Binder substitutions against a protein arginine phosphatase

The binder covers a mostly helical surface of the low molecular weight protein arginine phosphatase from a Vallitaleaceae bacterium, where methionines and aromatic rings lie among charged side chains.

Target: MKKIIFVCTGNTCRSPMAEKLGQMMAQEKKLKVLILSRGLSVSIEESAHERAIFAMKTYGLDLLTHRSTQFKNSDCSGKPLILAMTFQHKKALQKRYPEMNDNIFTLKEYAGESGDVSDPFGRSQAVYDQCAQEMSALLVKIFDKLQEELV

Starting minibinder, 81 residues: GAPSLTDAAAVRARLAARTEEQKLELMASWAKDLRRIRGGKKYRMKPEHFEEVREMLMNQGVDFSGISAEALYERFKDEVN

Predicted complex (target, then binder):
């Protein structure tokens, strides 16, 4: 089974939203993929940020039970596709897990674009909603690409 | 085929098409979740919190321009708190 892991720093804002949007899209397209999210700097287990929860609630998606999870070496098992929110996240992952170099991309890079998904932390609900909309559009491109490769 | 469920424009269109009863159901659901997130039973929702929820839903295209946050608070305070 194909595994996809979305990665940001804290696993409370961007990557949990990407996970939920991706899970919904995989189900919609009937793709057999396992979709997870992780953080690079998770010291304690936390819920998703309230603004991420409400951004997902507009899509009918429930983030209330999300618990932030540190990216660990065991997550590399099976050579998952790793989609980092920023170039800095990508470089940090590549440095720590050099065997995964060919499996690590930024979200925008994998969608055929350039740049980063900006950190909405500390910003308004509207910024979280815009972030979710941006990731949703990127994920459409990514899952169309994946559907062609997996089907 | 049908628009993707993650299509932001389709999501906003479905939210904008809701009946008045459906809009009020969204308000109650979102207010309960806000209370749960912020402290559950120990968190007392006030008119300003209903304005927060009202603004969130209006930013997604749900029209609450005809009903104030105070009116929403008075309607839902007993159900939510």
């Amino acid at each position: 089974m194909k595994k996809i892991i979305f990665v940001c720093t804290g696993n409370t804002c961007r990557s949990p939203m990407a996970e939920k949007l991706g899970q919904m899209m995989a189900q919609e397209k009937k793709l057999k993929v396992l979709i997870l999210s992780r953080g690079l700097s998770v010291s304690i287990e936390e819920s998703a940020h309230e603004r991420a929860i409400f951004a997902m609630k507009t899509y009918g998606l429930d983030l209330l039970t999300h618990r932030s999870t540190q990216f660990k070496n065991s997550d590399c098992s099976g050579k998952p596709l790793i989609l980092a929110m920023t170039f800095q996240h990508k470089k940090a992952l590549q440095k720590r897990y050099p065997e995964m170099n060919d499996n690590i991309f930024t979200l925008k890079e994998y969608a055929g674009e350039s740049g980063d998904v900006s950190d909405p932390f500390g910003r308004s609900q509207a910024v979280y909603d815009q972030c979710a909309q941006e990731m949703s559009a990127l994920l459409v491109k990514i899952f169309d690409k994946l559907q062609e490769e997996l089907v | 085929g049908a628009p993707s469920l993650t299509d932001a424009a389709a999501v906003r269109a479905r939210l904008a098409a809701r009946t008045e009863e459906q809009k009020l159901e969204l308000m109650a659901s979102w207010a309960k979740d806000l209370r749960r997130i912020r402290g559950g039973k120990k968190y007392r929702m006030k008119p300003e919190h209903f304005e927060e929820v009202r603004e969130m839903l209006m930013n997604q295209g749900v029209d609450f321009s005809g009903i104030s946050a105070e009116a929403l608070y008075e309607r839902f305070k007993d159900e939510v708190n």

All structures and binding outcomes here are computed predictions, not measurements. Each candidate carries substitutions in the binder and is compared with the parent sequence, the best design so far.

Problem: Loop residue Thr6 packs on target Leu21, Met24 and Met25, its backbone hydrogen-bonding to Ser136. Leu34, in helix 2, touches target Phe54. How is predicted binding affected by T6A with L34M?

Solution: Positively, and both carry forward. Ala6 keeps the backbone bond and sits against target Met25 and Tyr59, while Met34 still meets Phe54. Either the small alanine or the flexible methionine may fit better.

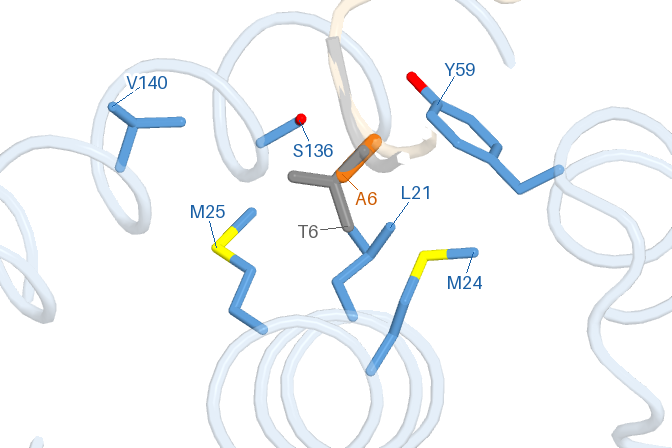
T6A near target Met25, Tyr59 and Ser136, with the old side chain gray, the new one orange and target residues blue. Only one of the repeated predictions is pictured each time, with dashes for its possible hydrogen bonds; the text follows the consensus of the predictions, so the two can differ.

Problem: In helix 2, Asp33 salt-bridges to target Lys57 and touches Phe54, while Arg36 rests on target Leu64. Is predicted binding weaker or stronger with D33A and R36W?

Solution: Much weaker. Ala33 touches target Phe54, Lys57 and Leu64, but Trp36 only grazes Leu64. Losing the charge pair is a likely cause, though tryptophan may contribute.

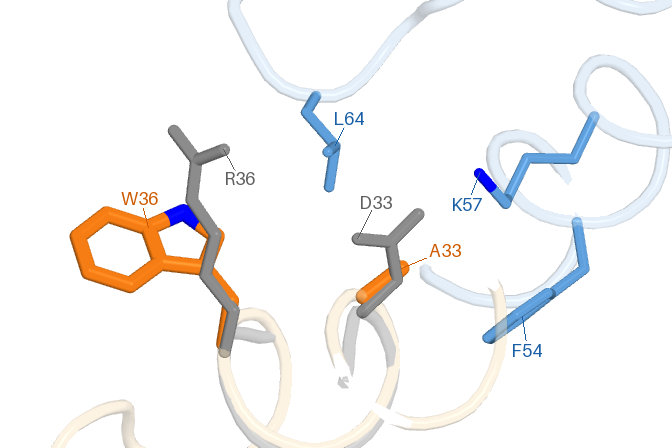
D33A and R36W with target Phe54, Lys57 and Leu64.

Problem: Trp30, in helix 2, lies against target Phe54, Lys57 and Thr58. For someone ordering a variant, is W30F expected to bind better or worse than the parent?

Solution: Better, and it joins the parent sequence. Phe30 keeps the same partners, although Leu5 leaves target Met24 and Asp33 leaves Phe54. The smaller ring may fit more comfortably; the contacts alone don't explain the gain.

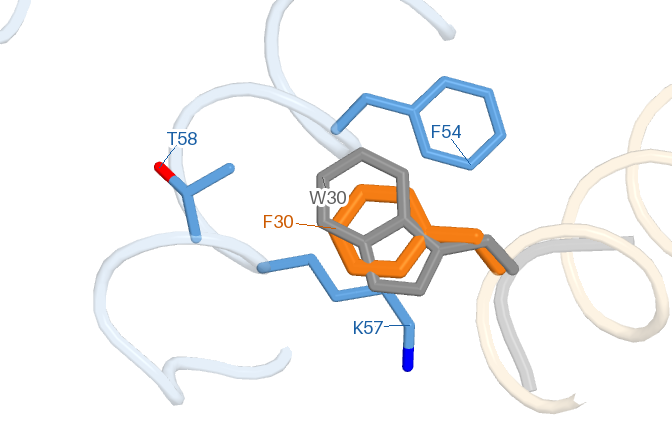
W30F with target Phe54, Lys57 and Thr58.

Problem: Loop residue Arg18 has no lasting target contact. Gln60, in helix 3, touches target Thr58 and Asp129, hydrogen-bonding to the latter. How do R18L and Q60N affect predicted binding?

Solution: Favorably, so both are kept. Leu18 also lacks stable contacts, Asn60 retains Thr58 and the hydrogen bond, and Leu5 regains target Met24. A shorter amide may bond with less loss of flexibility, but the credit cannot be divided.

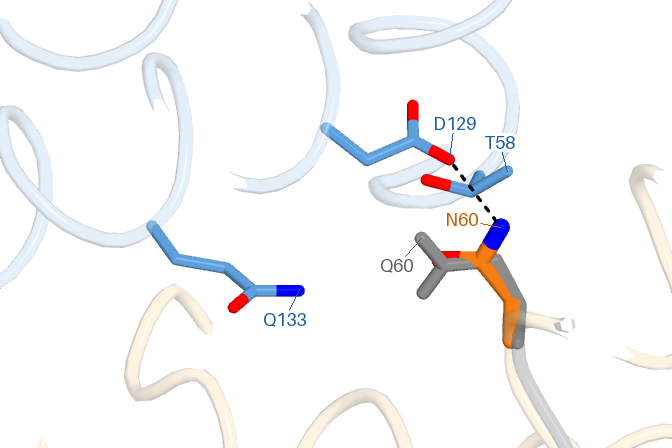
Q60N with target Thr58, Asp129 and Gln133.

Problem: Asp33 pairs with target Lys57, and Asn60 hydrogen-bonds to target Asp129. Do D33N and N60V make modelled binding weaker or stronger?

Solution: Far weaker, with no reliable placement of the binder. Asparagine lacks the charge and valine's side chain cannot hydrogen-bond, so two polar anchors are probably compromised together.

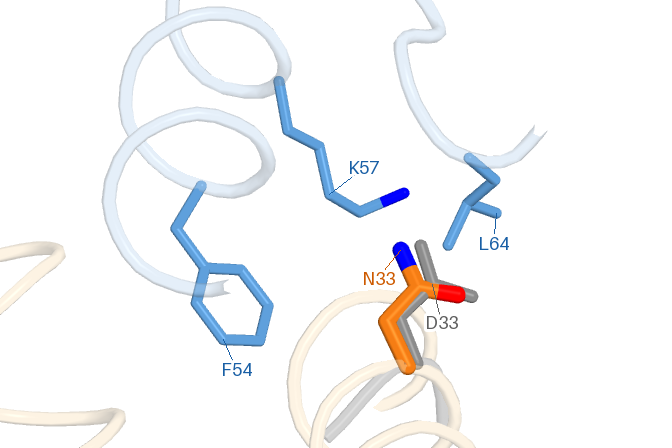
D33N, overlaid on the parent's pose, with target Phe54, Lys57 and Leu64.

Problem: Val11, in helix 1, touches target Tyr59, and Arg38, in helix 2, salt-bridges to target Glu50. Would an order for V11D with R38Y bring better or worse predicted binding?

Solution: Much worse, and the complex has no dependable arrangement. Putting a charge against an aromatic ring and removing a salt bridge could each be costly.

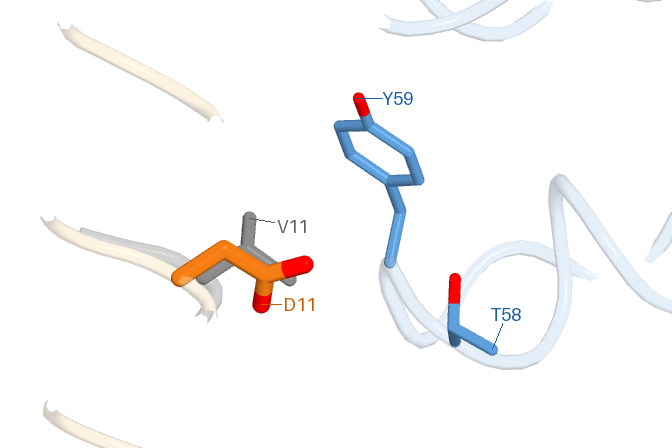
V11D, overlaid on the parent's pose, with target Thr58 and Tyr59.

Problem: Loop residue Leu5 touches target Met24 and Glu28, its backbone hydrogen-bonding to Glu28. Met27, in helix 2, has no persistent target contact. How is predicted binding affected by L5A with M27F?

Solution: It isn't, really, so the parent stays. Ala5 gives up the packing but keeps the backbone bond, and Phe27 finds no stable partner. Leucine's side chain appears dispensable.

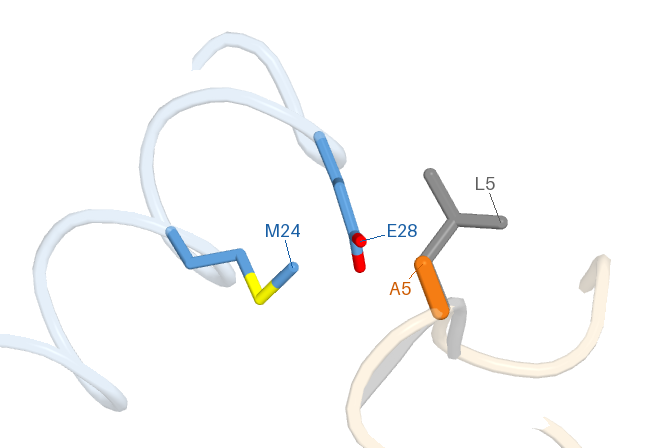
L5A with target Met24 and Glu28.

Problem: Ala8, in helix 1, rests on target Gln133. Is the binder predicted to be weaker or stronger with A8P?

Solution: Neither. Pro8 touches target Gln133 and Ser136 without evident benefit. Proline is probably tolerated because it sits near the helix's start.

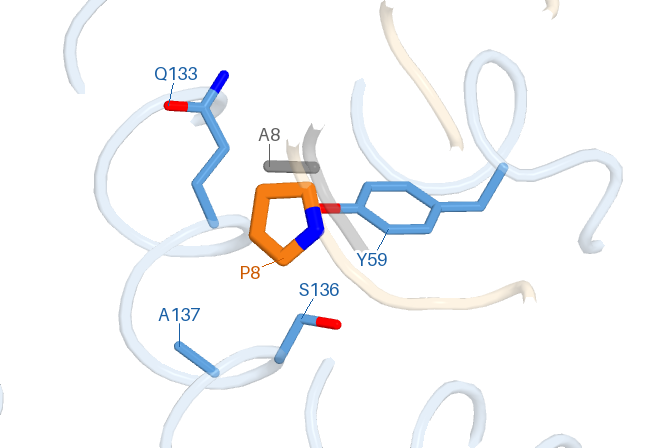
A8P with target Tyr59, Gln133 and Ser136.

Problem: Ala6 sits against target Met25 and Tyr59, and Arg38 pairs with target Glu50. Is a variant ordered with A6Y and R38Y expected to bind better or worse?

Solution: Worse. Tyr6 keeps its backbone bond but shifts to target Met24, Glu28 and Leu61. Leu5 loses its packing, and Ala8 gains a backbone bond to target Ser136. Tyr38 touches and hydrogen-bonds to Glu50 without a charge. The rearranged loop or the missing salt bridge could be responsible.

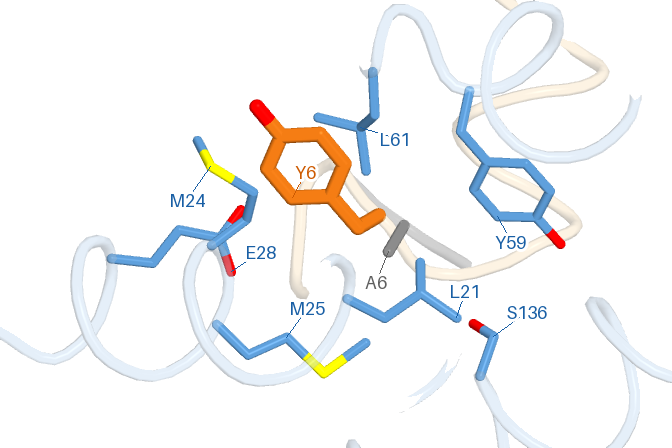
A6Y with target Met24, Met25, Glu28, Tyr59, Leu61 and Ser136.

Problem: Arg36 now only brushes target Leu64, while Ile37 packs on target Glu50, Ile53, Phe54 and Leu64. What do R36Q and I37V do to predicted binding?

Solution: Very little. Gln36 remains peripheral, and Val37 just reaches isoleucine's partners. This patch seems to tolerate a looser fit.

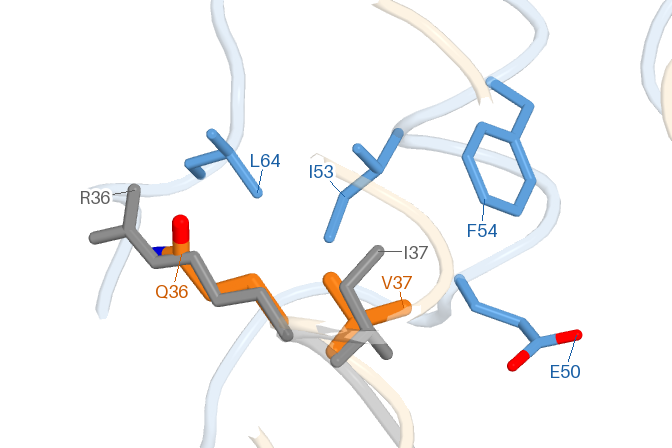
I37V and R36Q with target Glu50, Ile53, Phe54 and Leu64.

Problem: Loop residue Ser4 hydrogen-bonds to target Glu28. Is modelled binding weaker or stronger with S4L?

Solution: Neither. Leu4 lies against target Met25, Glu28 and Lys29, and Ala6 picks up Met24. New packing may offset the lost bond.

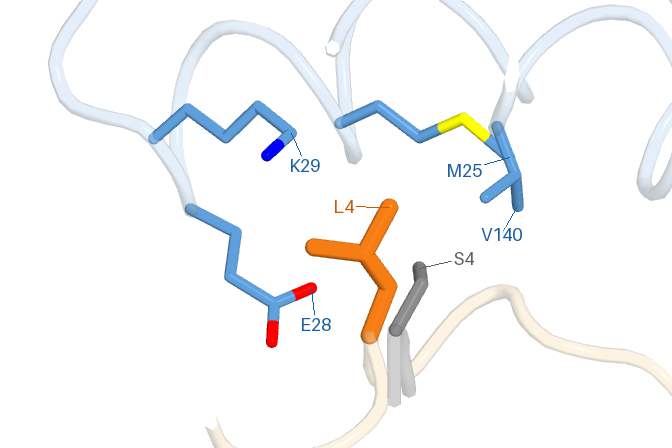
S4L with target Met25, Glu28 and Lys29.

Problem: Loop residue Asp7 grazes target Ser136, and Met56, in helix 3, packs on target Phe54 and Gln125. Before ordering D7L with M56R, should you expect better or worse binding?

Solution: Far worse predicted binding, with no trustworthy docked position. Arginine plausibly disrupts the nonpolar contact with Phe54, though Leu7 cannot be ruled out.

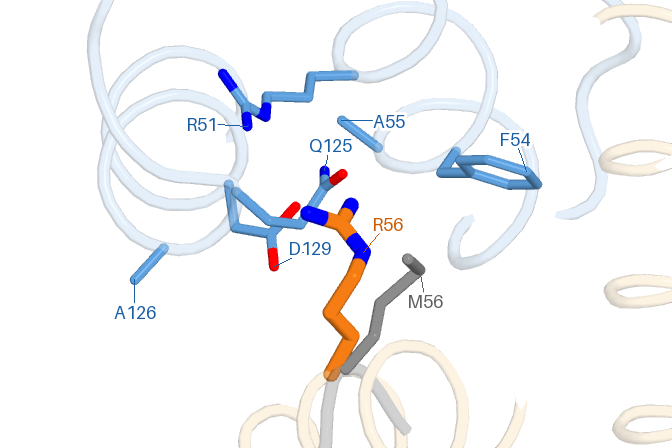
M56R, overlaid on the parent's pose, with target Arg51, Phe54, Gln125 and Asp129.

Problem: Arg36 makes glancing contact with target Leu64. How is predicted binding affected by R36N alone?

Solution: Hardly at all. Asn36 has no consistent target contact, suggesting that arginine contributes little here.

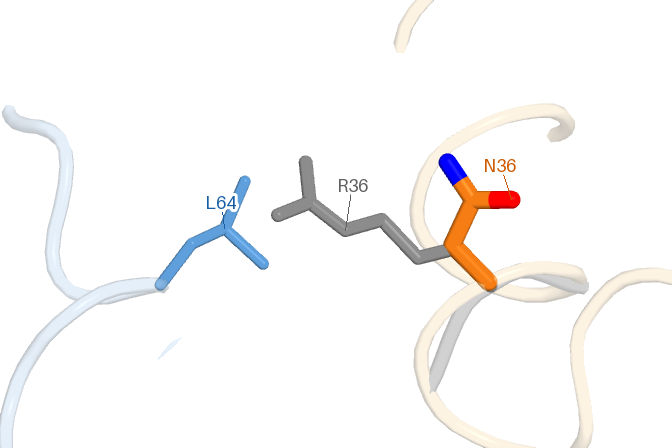
R36N with target Leu64.

Problem: Ile37 sits among target Glu50, Ile53, Phe54 and Leu64. Weaker or stronger in prediction: the binder with I37L?

Solution: Neither. Leu37 meets the same residues, although Asp33 no longer packs against target Lys57. As with valine, the exact aliphatic shape seems unimportant.

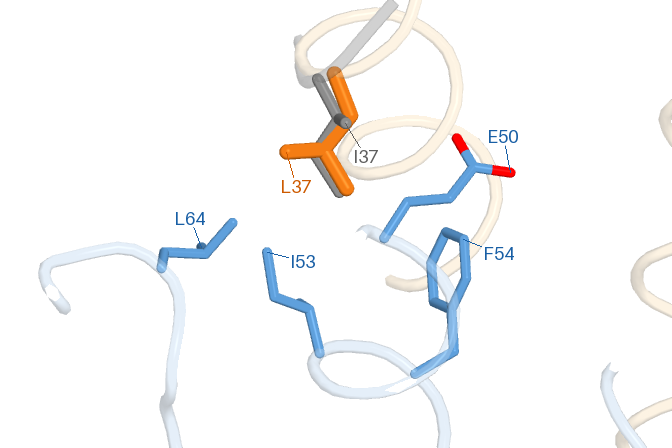
I37L with target Glu50, Ile53, Phe54 and Leu64.

Problem: Leu5 touches target Met24 and Glu28, and Ala6 touches Met25 and Tyr59. Would ordering L5W with A6L give better or worse expected binding?

Solution: About the same. Trp5 touches only target Glu28, Leu6 adds Met24 to alanine's partners, and both backbone bonds persist. The loop evidently accepts some bulk without profiting.

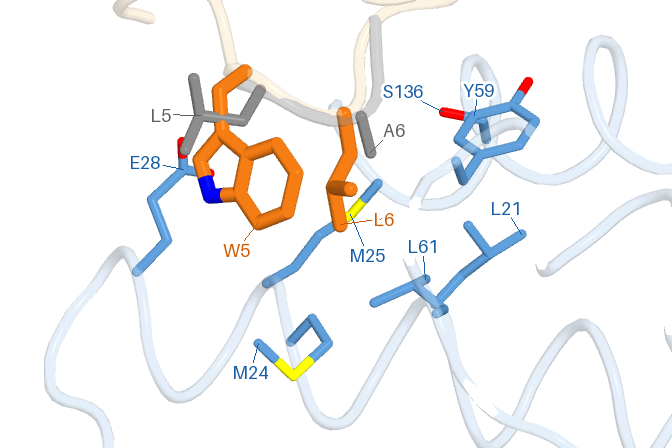
L5W and A6L with target Met24, Met25, Glu28, Tyr59 and Ser136.

Problem: Met34 touches target Phe54, and Arg38 salt-bridges to target Glu50. How is predicted binding affected by M34V with R38H?

Solution: Very negatively. Val34 still meets Phe54 and His38 hydrogen-bonds to Glu50, but Phe30 and Asn60 both leave target Thr58. Mostly uncharged histidine is probably a poor stand-in for arginine, and valine may unsettle the helix.

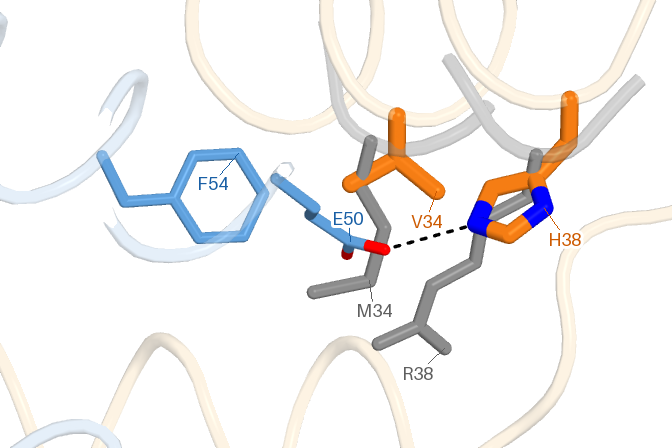
M34V and R38H with target Glu50 and Phe54.

The best design carries T6A, R18L, W30F, L34M and Q60N. It is predicted to bind far better than the start, with a confidently modelled interface.

Final sequence: GAPSLADAAAVRARLAALTEEQKLELMASFAKDMRRIRGGKKYRMKPEHFEEVREMLMNNGVDFSGISAEALYERFKDEVN

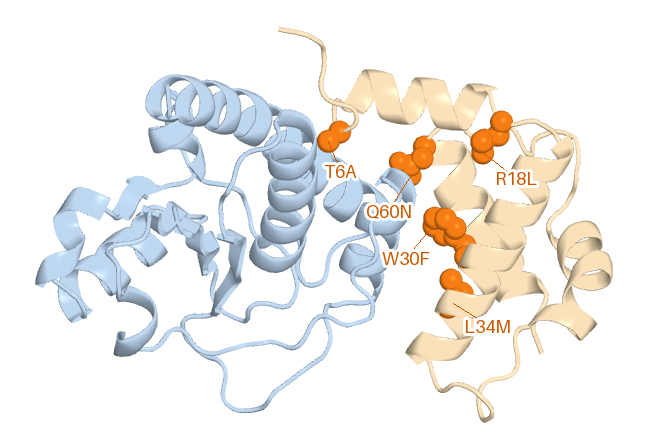
The final complex, with the target pale blue, the binder pale orange and side chains that differ from the start as orange spheres.

The predictions favor nonpolar side chains around target Phe54: phenylalanine over tryptophan at binder position 30, methionine at 34 and 56, and an aliphatic residue at 37. They also favor polar anchors, with Asp33 facing target Lys57, Arg38 facing Glu50 and Asn60 facing Asp129. Every candidate replacing Asp33 or Arg38 fares worse, although each carries a second substitution.

In the binder's opening loop, backbone bonds from positions 5 and 6 to target Glu28 and Ser136 persist across varied side chains, and alanine suffices at 6. Positions 4, 5 and 8 tolerate change, and 36 accepts polar amides. On the less certain evidence of paired substitutions, the predictions argue against charges at 11 and 56, tyrosine at 6, and valine at 34 or 60.